The starting design was a nanobody of 115 residues, modelled against a largely helical surface of its target, a dUTPase.

Target sequence: MELTKLFDVQAGLKKHIGYKGKDKFSKMMLAMLVEFMECANDWRGFKYWSENPKPKKTLLEEYVDGLHFVLETGLDMLENGDIRILPKYAAAYQSSYEKGDKQIIRQYKQLTHTALYIDREAEVGANHLDAEYGELIGQYLYLGSLLGFTEEQIEQAYMEKNKVNHQRQENGY

Starting nanobody: QLQLVESGGGLVQAGGSMRLSCAASRNIVGFLTGWHRQAPGKQRELVAKIKGEYIYYADSVKGRFTISRDNTKNTVYLQMNSLKVEDTAVYYCAAYSFSDGREYWGQGTQVTVSS

Structure prediction before any mutation:
């Protein structure tokens, strides 16, 4: 997936929101983890107690909420000097020994590990996290592929969600 | 489980060169790998790290040291040129797994640079 357009759109939303608190990165990292889990709650495949553990129709929208924070993380890391350059391209890893629910569960756990690693390293002032951020975004795109979304579906849903978020912020919500 | 074994350390004169090797017990393609060092009485510090095309060097070694990786041999290398007395340390190979969040460390190899 080419990322330049997505980062440009995300940068516009970041500027429009304009939050300037010194604690922004810490809050954003927790918000991203929350969105990963809300995406899993829409996927429902881990709910072994449910008689109908099928994905909700809102799954793509929840996935895109997580993508918003993954892109915002890259922008903040660049601004803070944690990375030197935003990646222009990312590819979802399409090959796996596991399929179905086991791989999706693993992918949510891997995302959590990577996010927490980045959060810790950025907190201690590491300035060389380009590989780590590249891993985070690649893992997130692979989750989208495992959930059955094409890059086109993801991009279109992201652009539509960004329009809604921009309107909400203008209204003070 | 991943095992890491360093080799290639020893005594070298200032201005000299040395290459360290780190043999991994299994495939390291998905790992972030690198070298750390600890001089006597000092904290361990990152020297260099590599994953794919992403390479980092500490400022103290930039231009003198080169990290490389051969995934077909499961081996990480550190080429050290223009060695200084302050490069004297125990050098540790390390690997980080993004898939399980675990760090793996070798036993270390001594590098001693004499003037």
């Amino acid at each position: 997936m080419e990322l330049t357009k997505l980062f440009d759109v995300q940068a516009g939303l970041k500027k429009h929101i304009g939050y300037k608190g010194k604690d922004k990165f810490s809050k954003m990292m927790l918000a991203m983890l929350v969105e990963f889990m809300e995406c899993a709650n829409d996927w429902r495949g881990f709910k072994y107690w449910s008689e109908n553990p099928k994905p909700k129709k809102t799954l793509l929208e929840e996935y895109v909420d997580g993508l918003h924070f993954v892109l915002e993380t890259g922008l903040d890391m660049l601004e803070n000097g944690d990375i030197r350059i935003l990646p222009k391209y990312a590819a979802a890893y399409q090959s796996s020994y596991e399929k179905g629910d086991k791989q999706i569960i693993r992918q949510y756990k891997q995302l959590t590990h990577t996010a927490l690693y980045i959060d810790r390293e950025a907190e201690v002032g590491a300035n060389h996290l380009d590989a780590e951020y590249g891993e985070l975004i690649g893992q997130y795109l692979y989750l989208g592929s495992l959930l059955g979304f094409t890059e086109e579906q993801i991009e279109q849903a992201y652009m539509e969600k960004n329009k809604v978020n921009h309107q909400r912020q203008e209204n003070g919500y | 489980q991943l095992q890491l074994v360093e080799s290639g350390g020893g005594l070298v004169q200032a201005g000299g060169s040395m290459r360290l090797s780190c043999a991994a017990s299994r495939n390291i393609v998905g790992f972030l790998t690198g070298w750390h060092r600890q001089a006597p009485g000092k904290q361990r510090e990152l020297v260099a790290k590599i994953k794919g095309e992403y390479i980092y060097y500490a400022d103290s070694v930039k231009g003198r040291f080169t990290i490389s990786r051969d995934n077909t041999k499961n081996t990480v290398y550190l080429q050290m040129n223009s060695l200084k007395v302050e490069d004297t340390a125990v050098y540790y190979c390390a690997a980080y797994s993004f898939s399980d969040g675990r760090e793996y460390w070798g036993q270390g190899t001594q590098v001693t640079v004499s003037s």

The binder's CDR2 gathered around a target loop, where Lys49 and Tyr56 joined framework residue Leu46 in holding the target's His128. Lys49 and Lys51 formed salt bridges with target Glu132 and Glu135, respectively. From CDR3, Tyr96 and Phe98 rested on the helical surface, and Glu103 paired with target Arg120. Numbering is sequential along each chain and follows no antibody scheme.

All structures and mutational effects were inferred from computational prediction, and none was measured. Each variant was built on the best design so far, called the template.

## Tyr96Val

Tyr96 in CDR3 lay against the target's Tyr117. Replacing it with valine was predicted to weaken binding. The variant could not be placed on the target with confidence, so its contacts were unknown, although a short, branched side chain may have fallen short of the surface that the ring had covered. The starting design remained the template.

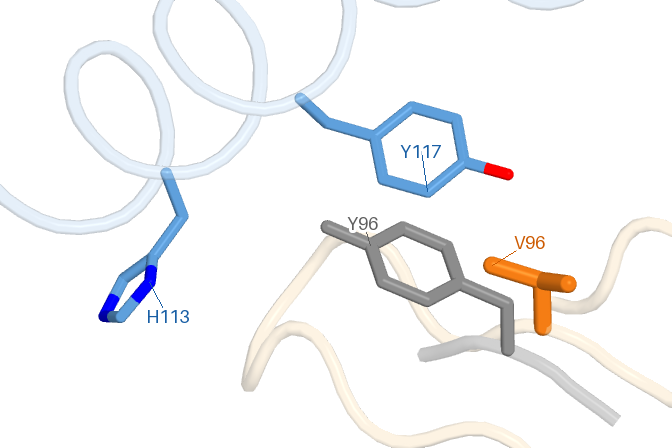
Tyr96Val is shown with the old side chain in gray, the new one in orange, and target His113 and Tyr117 in blue. These views use one predicted model apiece and draw its polar contacts as dashes; only those that persist from model to model count as bonds in the text.

## Leu32Phe + Ile55Thr

Leu32 in CDR1 leaned on target Glu132, while Ile55 in CDR2 only grazed target Arg84. Introduced together, Leu32Phe and Ile55Thr severely impaired predicted binding. Again no reliable arrangement emerged. The larger ring may have crowded the interface, or threonine may have unsettled CDR2, but the two effects could not be separated. Both mutations were dropped.

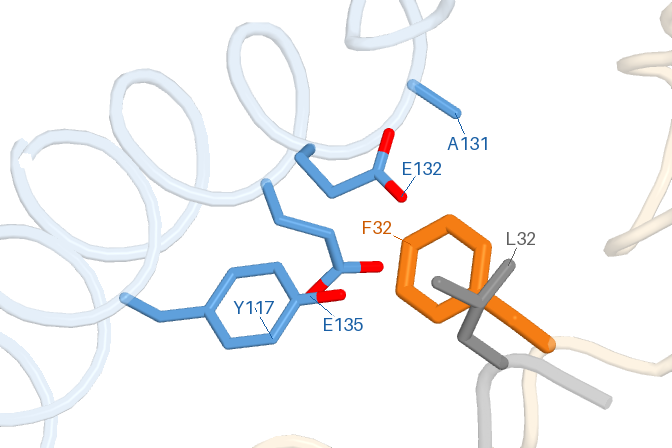
Leu32Phe is shown with target Tyr117, Ala131, Glu132 and Glu135.

## Asp100Glu

Asp100 in CDR3 made only glancing contact with target His113. The Asp100Glu variant was expected to bind more strongly, and it became the template. Glutamate carried the same charge one methylene farther out, yet it too merely brushed His113, so the contacts left the gain unexplained.

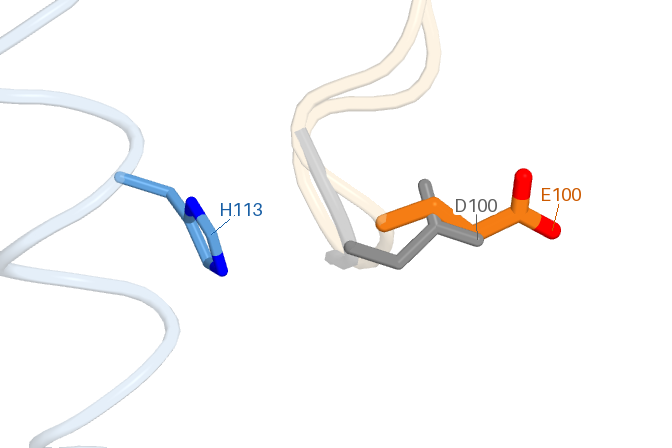
Asp100Glu is shown beside target His113.

## Lys51Leu + Gly52Arg

In CDR2, Lys51 formed a salt bridge with target Glu135, and Gly52 had no lasting partner. Adding Lys51Leu + Gly52Arg made the computed binding tighter, and both were carried forward.

Arg52 took over the bridge to Glu135 and lay against target Tyr93, while Leu51 met target Ala131. Elsewhere, binder Leu32 gained contact with target Tyr117, and binder Phe98 left target Glu132. The pair plausibly helped by preserving the charge pairing while covering more surface, though neither mutation was introduced alone.

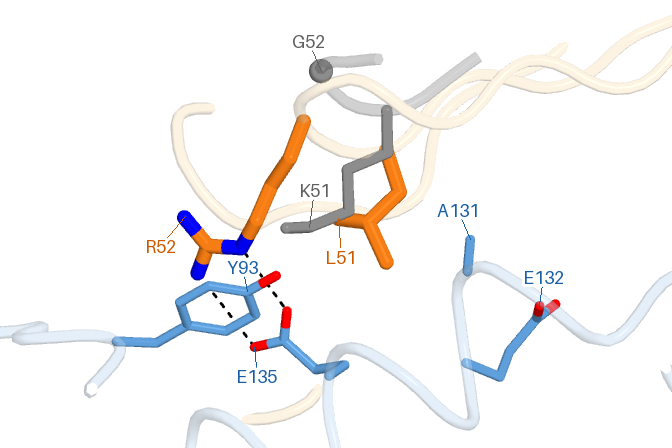
Lys51Leu + Gly52Arg is shown with target Tyr93, Ala131, Glu132 and Glu135.

## Thr33Met

Thr33 in CDR1 had no consistent contact with the target. When introduced into the template, Thr33Met greatly impaired modelled binding and was discarded. Methionine found no partner either, but binder Leu32 lost target Tyr117 and binder Phe98 returned to target Glu132. The effect was presumably indirect, with the longer side chain disturbing the arrangement of the binding loops.

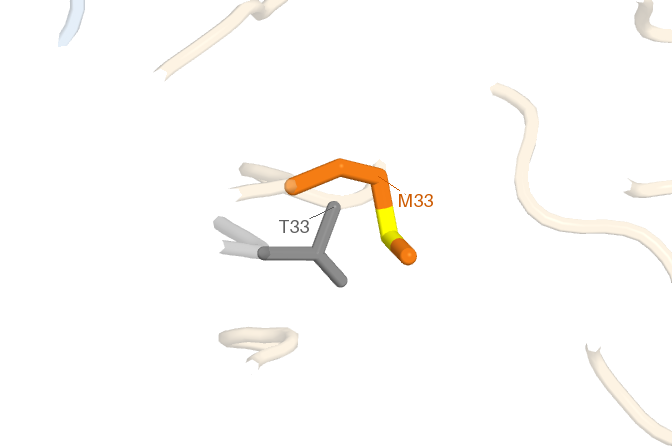
Thr33Met is shown with no target residue near enough to be drawn.

## Glu53Tyr + Gly101Gln

Glu53 in CDR2 skimmed target Tyr93, and Gly101 in CDR3 scarcely reached target His113. The Glu53Tyr + Gly101Gln variant was predicted to bind far less strongly, leaving the template unchanged.

Tyr53 made no persistent contact, while Gln101 settled against His113. New hydrogen bonds joined binder Tyr96 to His113 and the backbone of binder Phe98 to target Gln110, and Phe98 also regained target Glu132. However, binder Glu103 lost its bridge to target Arg120, and binder Leu32 parted from target Tyr117. These losses may have outweighed the gains, but neither mutation could be singled out.

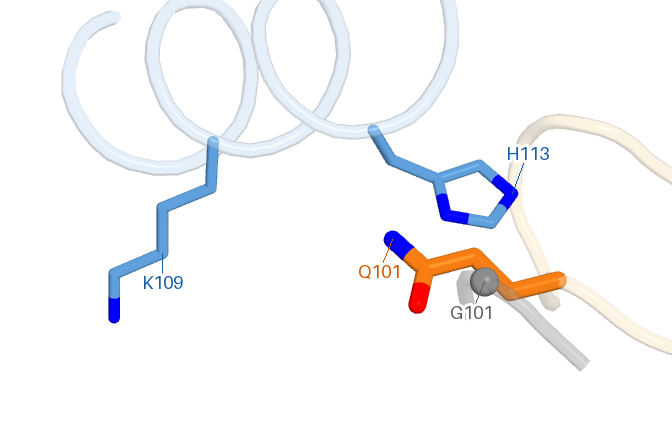
Gly101Gln is shown with target Lys109 and His113.

## Tyr56Gln

Tyr56 in CDR2 flanked target His128. Putting glutamine there was expected to make binding much weaker. Gln56 still touched His128 and added a hydrogen bond to target Asp130. Yet binder Leu46 and Lys49 no longer pressed against the histidine, and Lys49 lost a hydrogen bond to it. The aromatic ring probably helped organize this whole cluster, and the template retained it.

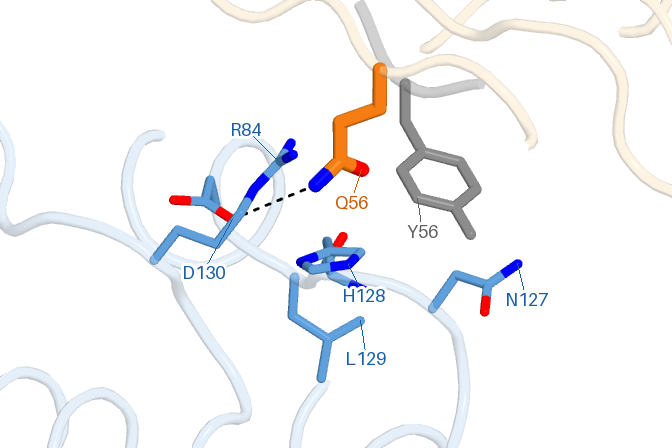
Tyr56Gln is shown with target Arg84, Asn127, His128, Leu129 and Asp130.

## Glu103Asp

Glu103 in CDR3 formed a salt bridge with target Arg120. Shortening it to aspartate improved predicted binding, and this variant became the template. The bridge survived, and binder Phe98 gained contact with target Gln110. A shorter, less flexible link to the same charge may have let CDR3 sit more snugly.

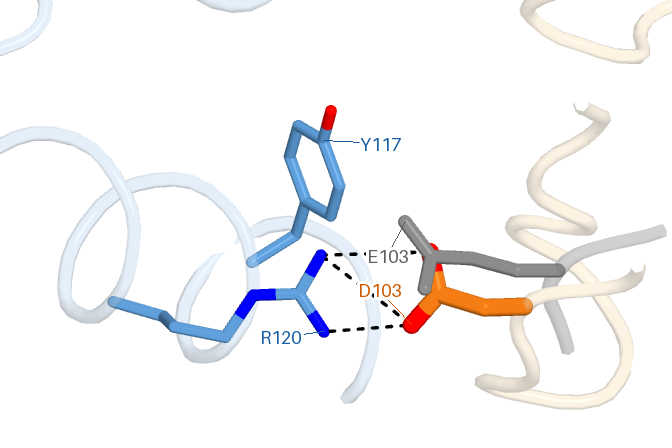
Glu103Asp is shown with target Tyr117 and Arg120.

## Tyr96Arg

In this template, Tyr96 both rested on target Tyr117 and formed a hydrogen bond to the backbone of target His113. The Tyr96Arg variant was computed to bind less strongly and was set aside.

Arginine kept the Tyr117 contact but not the hydrogen bond. Binder Leu32 lost Tyr117, binder Phe98 exchanged target Gln110 and Thr114 for Glu132, and binder Tyr54 picked up target Gly134. Length alone apparently could not replace a rigid ring tipped with a hydroxyl.

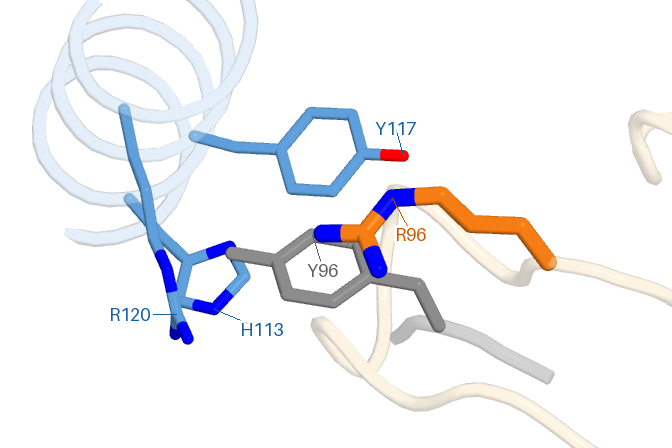
Tyr96Arg is shown with target His113, Tyr117 and Arg120.

## Arg52Asn

Arg52 in CDR2 lay along target Tyr93 and paired with target Glu135. Adding Arg52Asn made modelled binding weaker, so arginine stayed. Asparagine lost Tyr93 and came only into marginal contact with Glu135. Being short and neutral, it probably lacked both the reach and the charge that suited this site.

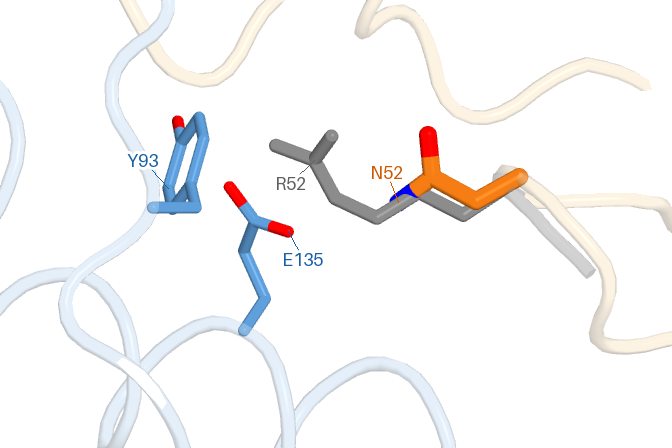
Arg52Asn is shown with target Tyr93 and Glu135.

## Tyr96Leu

Leucine next replaced binder Tyr96, the partner of target Tyr117 and the His113 backbone. This mutation sharply impaired predicted binding and was not kept.

Leu96 still met Tyr117, but its side chain could form no hydrogen bond. Binder Asp103 lost its bridge to target Arg120, while binder Leu32 and Phe98 lost target Tyr117 and Gln110, respectively. New contacts from binder Tyr54 to target Gly134 and from Phe98 to target Glu132 evidently did not compensate. Together with valine and arginine, leucine suggested that tyrosine's ring and hydroxyl helped position the surrounding interface.

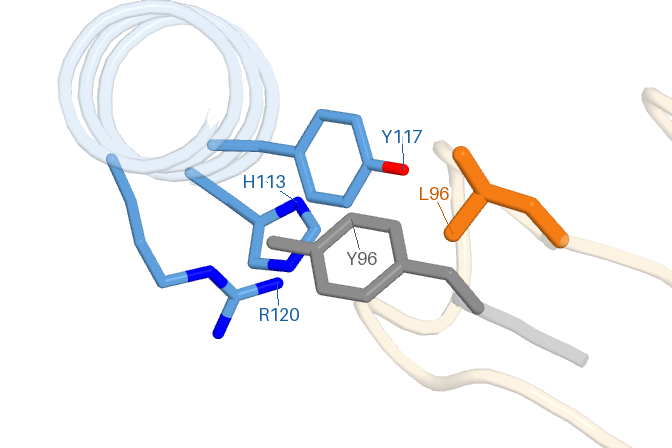
Tyr96Leu is shown with target His113, Tyr117 and Arg120.

## Thr33Met + Arg52Tyr

Binder Thr33 had no stable target partner, whereas Arg52 engaged target Tyr93 and Glu135. The Thr33Met + Arg52Tyr variant was expected to bind less strongly, and the template stood. Met33 remained without a partner, and Tyr52 only grazed Glu135. The missing salt bridge was a plausible cause, but Thr33Met had been unfavorable on an earlier template, and this variant could not apportion the loss.

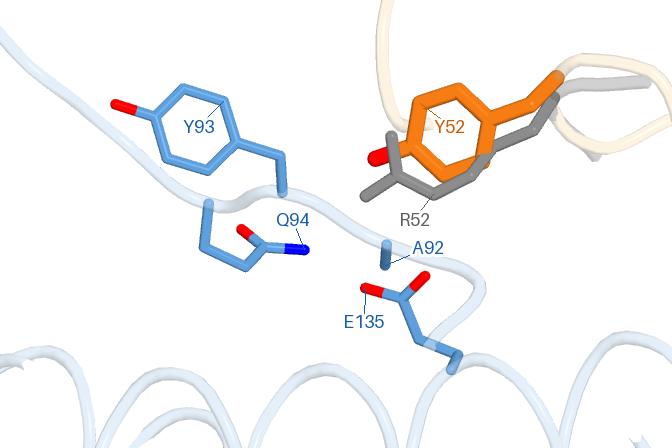
Arg52Tyr is shown with target Ala92, Tyr93, Gln94 and Glu135.

## Arg52Tyr

Here tyrosine replaced binder Arg52, the partner of target Tyr93 and Glu135, with Thr33 left in place. On its own, the mutation was predicted to weaken binding, and it was dropped. Tyr52 again hardly reached Glu135 and did not preserve the Tyr93 contact. Since a large and a small neutral residue both fell short, arginine's charge probably mattered more than its bulk.

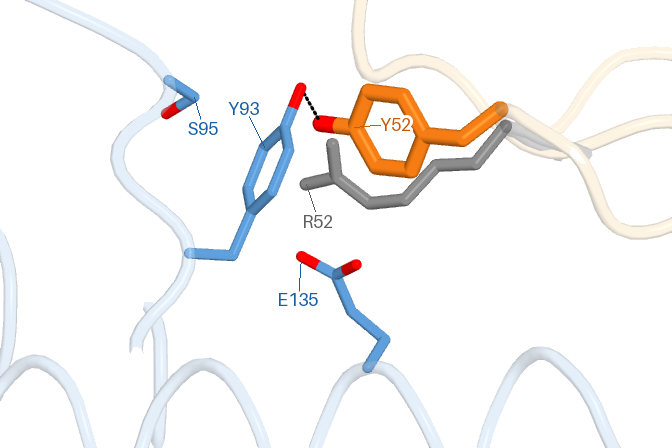
Arg52Tyr is shown with target Tyr93, Ser95 and Glu135.

## Asp103Tyr

Asp103 in CDR3 held the salt bridge to target Arg120. Introducing tyrosine there greatly impaired computed binding, so aspartate remained.

Tyr103 gave up the bridge and formed a hydrogen bond to target Tyr117. Binder Leu32 lost Tyr117, binder Tyr96 lost its bond to the target's His113 backbone, and binder Phe98 traded target Gln110 for Glu132. Removing the charge and inserting a bulky ring probably unseated CDR3.

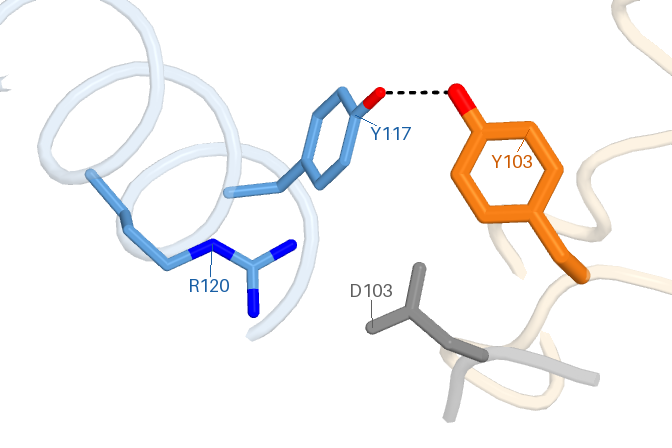
Asp103Tyr is shown with target Tyr117 and Arg120.

## Tyr56Leu

Binder Tyr56 belonged to the cluster around target His128. The Tyr56Leu variant was predicted to bind less strongly and was not adopted. Leucine maintained contact with the histidine, but binder Lys49 lost its hydrogen bond to that side chain. As with glutamine, touching His128 seemed insufficient, and a flat ring may have been needed to orient it toward Lys49.

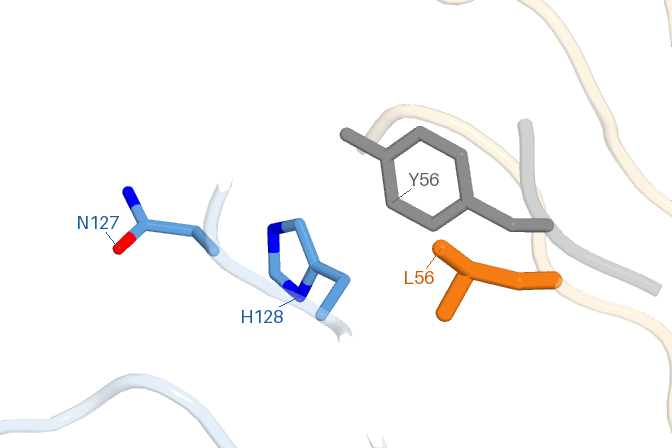
Tyr56Leu is shown with target Asn127 and His128.

## The final design and the target's preferences

The best design carried Lys51Leu + Gly52Arg + Asp100Glu + Glu103Asp. Its interface was modelled with confidence, and it was predicted to bind far better than the starting nanobody.

Final nanobody: QLQLVESGGGLVQAGGSMRLSCAASRNIVGFLTGWHRQAPGKQRELVAKILREYIYYADSVKGRFTISRDNTKNTVYLQMNSLKVEDTAVYYCAAYSFSEGRDYWGQGTQVTVSS

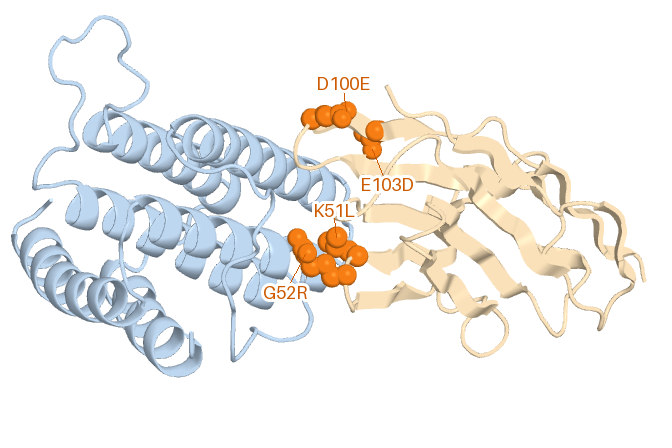
The whole final complex is shown with the target in pale blue, the binder in pale orange, and side chains that differ from the start as orange spheres.

The predictions favored a binder that combined complementary charges with well-placed aromatic rings. In CDR2, this meant long, positive side chains at 49 and 52 for target Glu132 and Glu135, with leucine at 51, accompanying Arg52, against target Ala131. Tyrosine was preferred at 56, where it held target His128 together with binder Leu46 and Lys49.

In CDR3, they favored tyrosine at 96 for target Tyr117 and the His113 backbone, and an acid at 103, preferably aspartate, for target Arg120. Glutamate was preferred at 100 for no evident structural reason. Binder Leu32 and Phe98 supplied nonpolar packing that often shifted in weaker variants.

The predictions argued against neutral replacements at 52, nonaromatic ones at 56 and 96, methionine at 33 and tyrosine at 103. They also disfavored new hydrogen bonds that came at the expense of an established salt bridge or the cluster around target His128.